Mutating a nanobody against a Myxococcaceae acyl carrier protein

The nanobody covers a largely helical face of this acyl carrier protein, where hydrophobic side chains lie among charged ones, and reaches adjoining loops and the C-terminal tail. Nothing here is measured: every structure and effect is a prediction.

Target: MISLLASTEGRTSSAYSAEAAQHVGQRSINSVPHVCDIVKLVVKDHSGADFESITPEARLIEDLGMDYLDHIEFIMDLEDTFFIEIPDEEAEKIITVGDACDYVIESLPD

Starting nanobody: QVQLVESGGGLVQPGRSLRLSCAASGYDISNRIIAWYRQAPGKQRELVASINIRGKPLYADSVKGRFTISRDNGKNTVYLQMNSLKPEDTAVYYCNVVNTDYWGQGTQVTVSS

In silico complex, binder last:
């Protein structure tokens, strides 16, 4: 009959290139969303959207109801919250919640 | 070795206050953003508050006006002052160095009459 090992072999090369996840004192792939928890609170402050609708794919203006001034204020609040700089050319690329999260994650020290 | 130790939890009646501490050792938190999370039975962990390197706080709506996060970098410690506690605040409270897997073991807060 089928052995127990058959079900485990289907995951040898786990998602996200898991051989890079052999780590110590580290950011695991699962710890990255914690930065985004804070970003989502800032999004809620500037959009008034329900927390459930603030998904990584949601567009700040088109989906969450920010107008152009709300977006500018949101960017400034991210800079203050995380003590980072977001140049205008980078701010223009922050369209979704996920875009904001990615930028902040890349800007913070390890 | 890096260690975060939460303390100050307990059983209190509604309307009372508690002050939680998160003391770090083996790791300097002066230039890190620190967050408090909580997890109630049967619920997912949720962000409660964060504090940036200059001391600017951010709060979840459910605790805004009642909780105050602060830091004392000289003691390598972050605090959460919890006023006007409600039964809904019952949870295990954890601190986290943001953008890392460094977590404390948690301290229980129970608000019950």
């Amino acid at each position: 009959m089928i052995s127990l090992l058959a079900s485990t072999e289907g995951r040898t090369s786990s998602a996200y290139s898991a051989e890079a996840a052999q780590h110590v004192g580290q950011r695991s792939i699962n710890s990255v969303p914690h930065v985004c928890d804070i970003v989502k609170l800032v999004v809620k402050d500037h959009s008034g959207a329900d927390f459930e609708s603030i998904t990584p794919e949601a567009r700040l203006i088109e989906d969450l109801g920010m107008d152009y001034l709300d977006h500018i204020e949101f960017i400034m609040d991210l800079e203050d919250t995380f003590f980072i700089e977001i140049p205008d050319e980078e701010a223009e690329k922050i369209i979704t919640v996920g875009d904001a999260c990615d930028y902040v994650i890349e800007s913070l020290p390890d | 070795q890096v260690q975060l130790v939460e303390s100050g939890g307990g059983l209190v009646q509604p309307g009372r206050s508690l002050r939680l501490s998160c003391a770090a050792s083996g790791y300097d938190i002066s230039n890190r953003i620190i967050a408090w999370y909580r997890q109630a039975p049967g619920k997912q962990r949720e962000l409660v508050a964060s504090i940036n390197i200059r001391g600017k706080p951010l709060y979840a709506d459910s605790v805004k006006g009642r909780f105050t996060i602060s830091r004392d970098n000289g003691k390598n410690t972050v605090y959460l002052q919890m006023n006007s506690l409600k039964p809904e605040d019952t949870a295990v409270y954890y601190c986290n160095v943001v953008n890392t897997d460094y977590w404390g073991q948690g301290t229980q807060v129970t608000v019950s009459s």

Numbering runs sequentially along each chain, without an antibody scheme. All mutations are in the nanobody, and each variant is compared with the parent sequence, the best design up to that point.

1. Problem: What is the predicted effect on binding of asparagine 96 to glutamine with asparagine 99 to aspartate? Solution: Positive. In CDR3, Asn96 only grazes target His34, whereas the longer Gln96 packs and hydrogen-bonds there. Asp99 still rests on target Val35 and Leu108, adding a salt bridge to Arg27 and a hydrogen bond to Ser31. Either mutation could be responsible, and both enter the parent sequence.

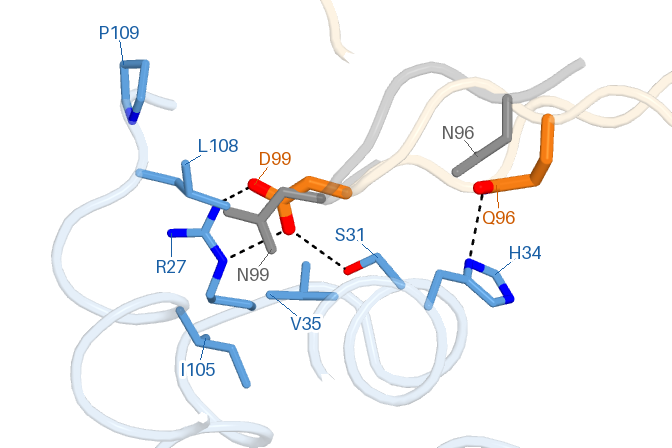
Asparagine 96 to glutamine and asparagine 99 to aspartate, with old side chains gray, new ones orange, and target residues including Arg27, Ser31 and His34 blue. Each close-up shows one of several predicted models, with close polar atoms joined by dashes; the text counts only contacts that most of the models share.

2. Problem: Is predicted binding better after arginine 32 to phenylalanine, or not? Solution: Not better; about the same. The pose shifts, but neither side chain at this CDR1 position touches the target steadily. Arg32 stays.

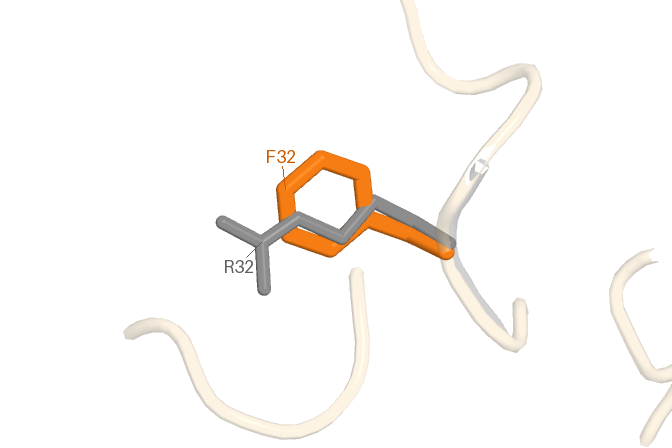
Arginine 32 to phenylalanine, with the parent overlaid on the new pose and no target residue near enough to draw.

3. Problem: Aspartate 99 to asparagine: good idea or bad idea for binding? Solution: Bad idea; predicted binding drops. The pose moves, and the neutral amide trades the salt bridge with target Arg27 for a hydrogen bond. It gains a bond to the target's Pro109 backbone but loses Ser31. The charge seems useful in this setting, and Asp99 stays.

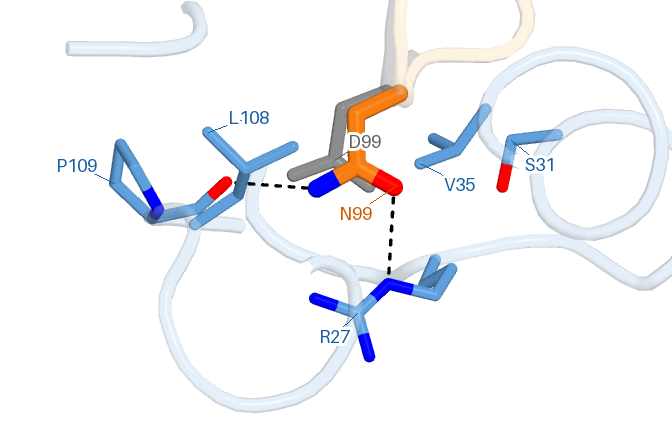
Aspartate 99 to asparagine near target Arg27, Ser31 and Pro109, with the parent overlaid on the new pose.

4. Problem: Is the predicted effect on affinity of arginine 32 to tyrosine, arginine 54 to proline and aspartate 101 to leucine positive, negative or null? Solution: Strongly negative. Leu101 in CDR3 cannot make aspartate's hydrogen bond to target Ser28, and Tyr32 merely brushes target Asp110. Pro54 still meets target Phe83, but its CDR2 neighbor Ile53 lets go, perhaps because proline constrains the loop. None is kept.

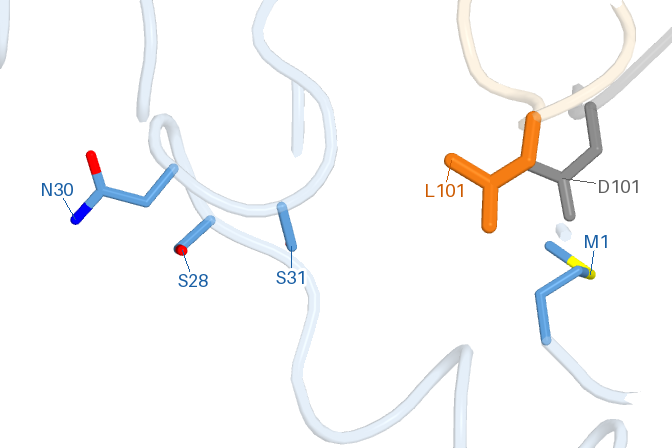
Aspartate 101 to leucine near target Ser28, Asn30 and Ser31.

5. Problem: What do serine 50 to tyrosine, arginine 54 to serine and threonine 100 to tyrosine do to predicted binding? Solution: They weaken it greatly. Tyr50 in CDR2 keeps target Ile38 and adds Thr81, while Tyr100 in CDR3 packs on target Ser28. However, Ser54 gives up target Phe83, and the shifted pose breaks salt bridges to target Asp80 and Arg27. These losses may outweigh the gains. The parent sequence stands.

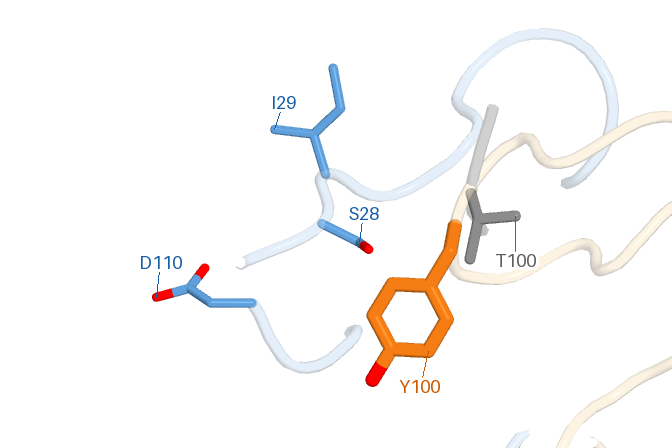
Threonine 100 to tyrosine near target Ser28, Ile29 and Asp110, with the parent overlaid on the new pose.

6. Problem: Is predicted binding better after isoleucine 33 to asparagine, lysine 56 to arginine and aspartate 99 to asparagine? Solution: Better, yes. Asn33 in CDR1 retains packing on target Phe82 and bonds to its backbone, which isoleucine's side chain cannot do. Arg56 in CDR2 keeps lysine's salt bridge to target Asp77 but only packs on Asp80. Asn99 loses the Arg27 salt bridge and bonds to the target backbone at Ile105 and Pro109. Since it hurts alone in variant 3, its companions probably compensate or change its setting. All three carry forward.

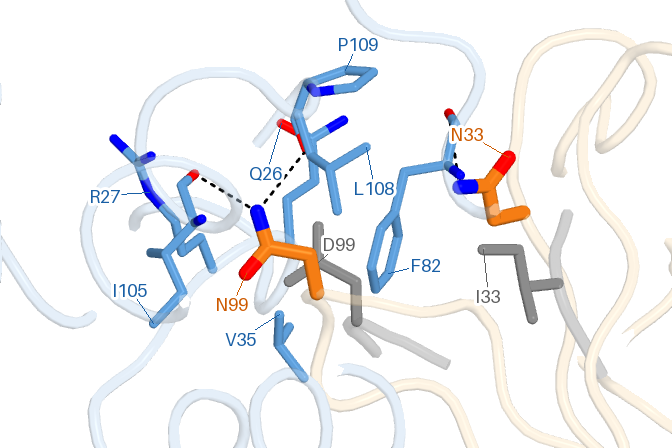
Isoleucine 33 to asparagine and aspartate 99 to asparagine, with target Phe82, Arg27, Ile105 and Pro109.

7. Problem: Aspartate 101 to asparagine: good idea or bad? Solution: Neither, really. Predicted binding holds steady. The pose shifts, and the hydrogen bond and packing with target Ser28 fade to glancing contacts, suggesting that they matter little. Asp101 remains.

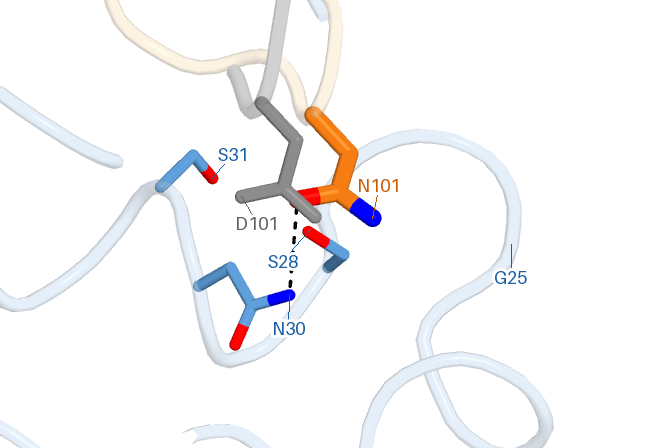
Aspartate 101 to asparagine near target Ser28, Asn30 and Ser31.

8. Problem: Are asparagine 33 to isoleucine, arginine 54 to leucine and arginine 56 to lysine together positive, negative or null for predicted affinity? Solution: Strongly negative. Ile33 forfeits the bond to target Phe82's backbone, and Lys56 holds target Asp77 but loses Asp80 and Thr81. Leu54 still packs on target Phe83, though the nanobody's Asn52 leaves both phenylalanines as the pose moves. The blame cannot be apportioned, and all are dropped.

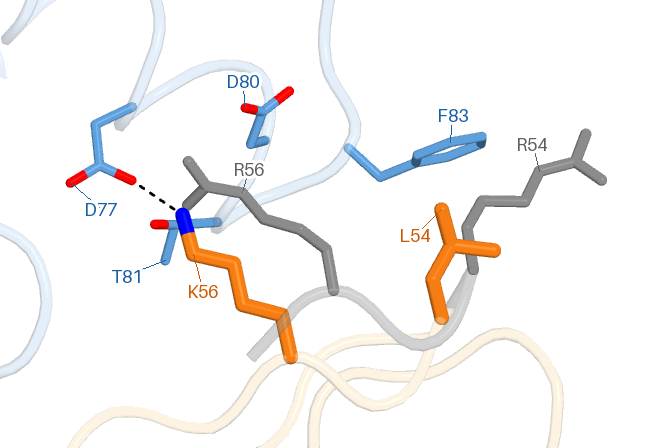
Arginine 54 to leucine and arginine 56 to lysine, with target Asp77, Asp80, Thr81 and Phe83.

9. Problem: What is the predicted effect of leucine 58 to tyrosine with tyrosine 102 to methionine? Solution: Very negative. In the parent, Leu58 in CDR2 lies against target Leu41 and Thr81, and Tyr102 in CDR3 packs on target Val24 and bonds to its backbone. The variant has no reliable modelled placement, so crowding at 58 or the missing hydroxyl at 102 are only guesses. Neither is kept.

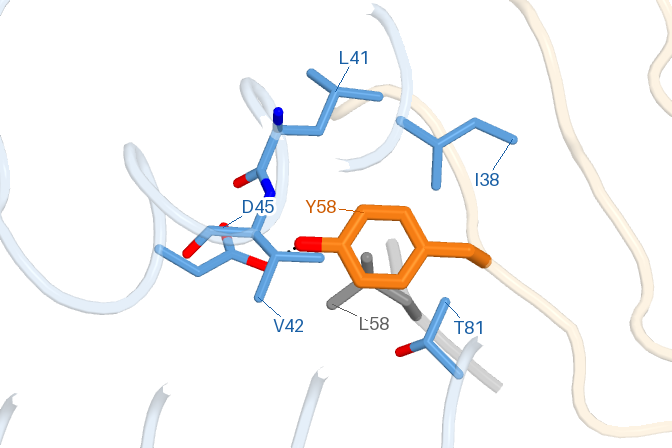
Leucine 58 to tyrosine near target Ile38, Leu41 and Thr81.

10. Problem: Is predicted binding better after serine 50 to arginine? Solution: No, it is far worse. Ser50 sits against target Ile38, and with arginine the complex cannot be modelled with confidence. A long, charged side chain probably fits poorly beside this hydrophobic residue. Ser50 stays.

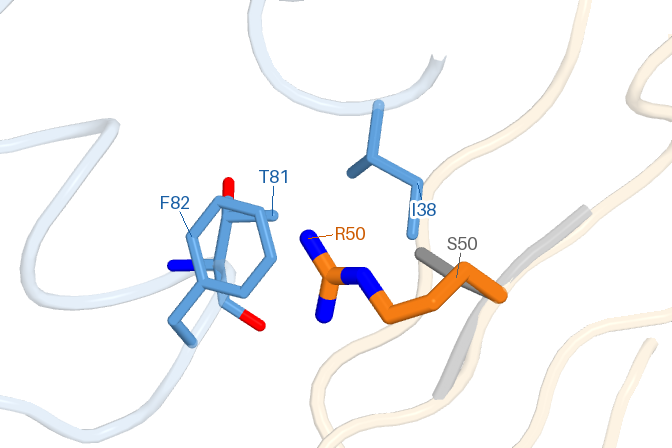
Serine 50 to arginine, overlaid on the parent's pose beside target Ile38, Thr81 and Phe82.

11. Problem: Serine 50 to asparagine, arginine 56 to asparagine and tyrosine 59 to threonine: good idea or bad? Solution: Bad idea; predicted binding falls. Asn50 still meets target Ile38, and position 59 in CDR2 skims target Leu41 either way. Short, neutral Asn56 loses the salt bridge to target Asp77 and the bond to Thr81, a plausible cause. The parent sequence is unchanged.

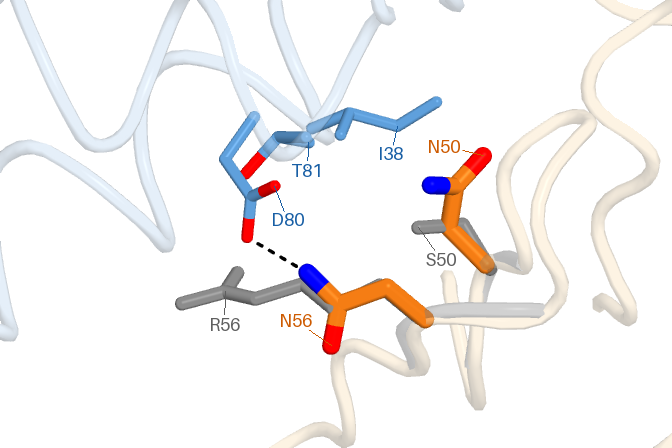
Serine 50 and arginine 56 to asparagine near target Ile38, Asp80 and Thr81, with the parent overlaid on the new pose.

12. Problem: Is the predicted effect of arginine 56 to proline with threonine 100 to alanine positive, negative or null? Solution: Sharply negative. Neither new residue touches the target steadily, and the pose shifts. Thr100 has little contact to lose, so the likelier cost is Arg56's hold on target Asp77, Asp80 and Thr81. Both mutations are discarded.

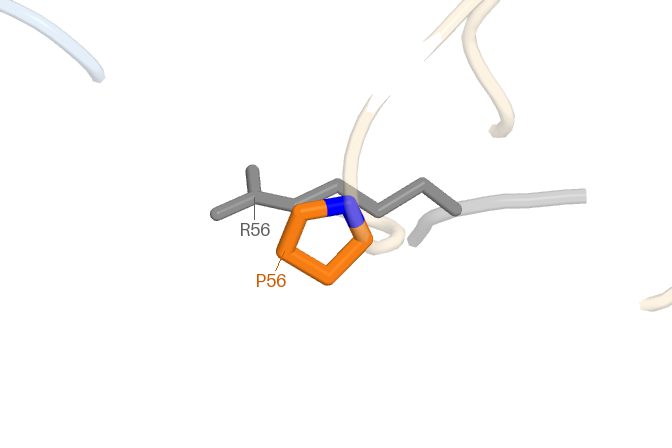
Arginine 56 to proline, with the parent overlaid on the new pose and no target residue within drawing range.

13. Problem: What is the predicted effect of asparagine 99 to glycine? Solution: Negative. Lacking a side chain, Gly99 hardly reaches target Val35 and Leu108, and the backbone bonds to Ile105 and Pro109 vanish. The pose moves too, suggesting that Asn99 helps seat the nanobody. It stays.

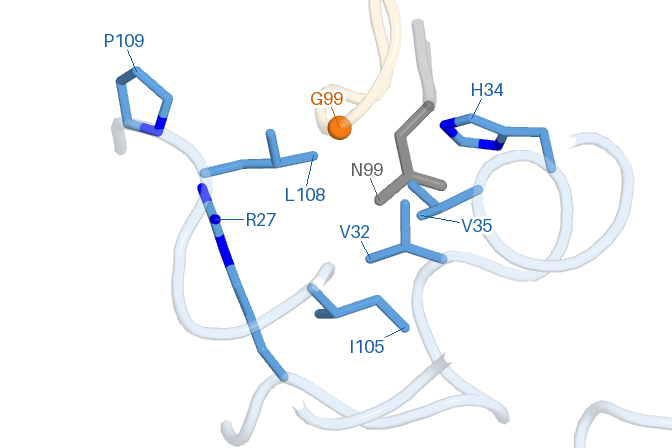
Asparagine 99 to glycine near target Val35, Ile105, Leu108 and Pro109.

14. Problem: Is predicted binding better after arginine 56 to lysine, glutamine 96 to asparagine and asparagine 99 to glycine? Solution: No, it is worse. In a shifted pose, Lys56 bridges both target Asp77 and Asp80, and Asn96 bonds to target His34, which Gln96 only grazes in this parent. These gains apparently cannot offset Gly99, which again sheds asparagine's contacts. None carries forward.

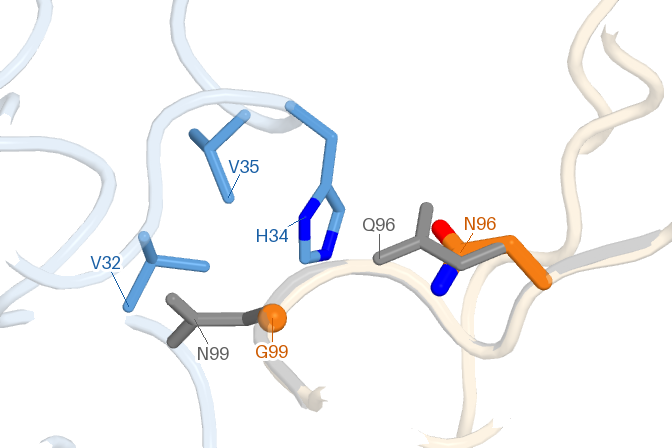
Glutamine 96 to asparagine and asparagine 99 to glycine near target Val32, His34 and Val35, with the parent overlaid on the new pose.

15. Problem: Arginine 32 to phenylalanine, on the present parent sequence: good idea or bad? Solution: Good idea; predicted affinity rises. Arg32 packs on target Pro109, while Phe32 covers both Pro109 and Asp110 in an adjusted pose, and the nanobody's Thr100 also reaches Asp110. Unlike in variant 2, position 32 already touches the tail, which may explain why a flat ring helps now. Phe32 is adopted.

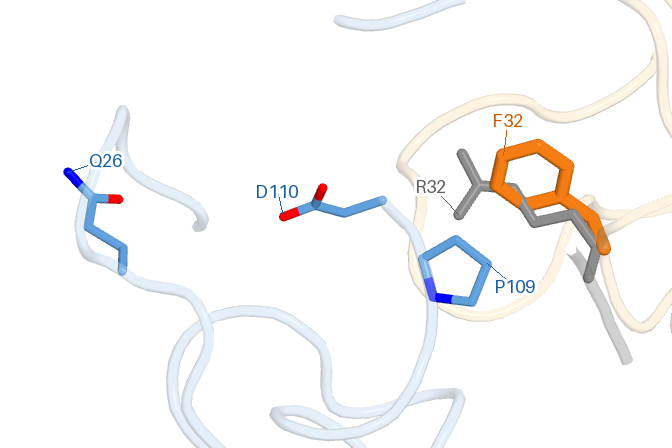
Arginine 32 to phenylalanine near target Gln26, Pro109 and Asp110.

16. Problem: Is the predicted effect of valine 98 to glutamine positive, negative or null? Solution: Strongly negative. Both CDR3 side chains pack on target Ile38, but a longer, polar one probably suits that hydrophobic spot poorly. Elsewhere, the nanobody's Leu47, Leu58 and Lys64 lose contact with target Leu41, Thr81 and Asp45, respectively. Val98 stays.

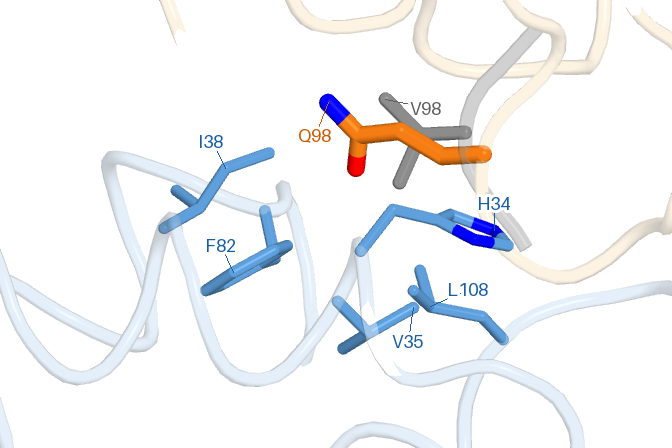
Valine 98 to glutamine among target Val35, Ile38 and Phe82.

Variant 15 is the best design, with a confidently modelled interface and far better predicted binding than the start. It differs by Phe32, Asn33, Arg56 and Gln96.

Final nanobody: QVQLVESGGGLVQPGRSLRLSCAASGYDISNFNIAWYRQAPGKQRELVASINIRGRPLYADSVKGRFTISRDNGKNTVYLQMNSLKPEDTAVYYCQVVNTDYWGQGTQVTVSS

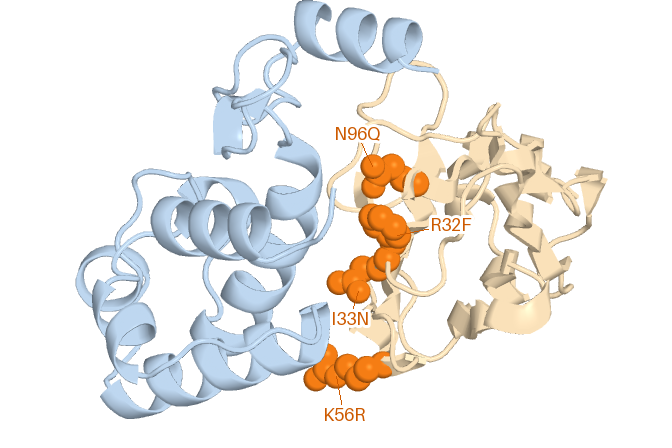
The final complex, with the target pale blue, the nanobody pale orange and side chains that differ from the start as orange spheres.

Against target Ile38 and Leu41, the predictions favor compact or aliphatic side chains: Ser50, Val98, Leu47 and Leu58. Around this core they favor Asn33 bonding to target Phe82's backbone, residues 52 to 54 covering Phe83, and a positive residue at 56 facing Asp77. Position 99 needs a side chain that packs on target Val35 and Leu108 while making polar bonds, and a phenylalanine at 32 helps once it can reach the tail. Gln96 and framework Tyr37 meet target His34, while framework Asp61 and Lys64 pair with target Lys44 and Asp45, although no variant tests these alone. The predictions argue against arginine at 50, glutamine at 98 and glycine at 99 and, less certainly because other mutations accompany them, against replacing Arg54 or removing the charge at 56.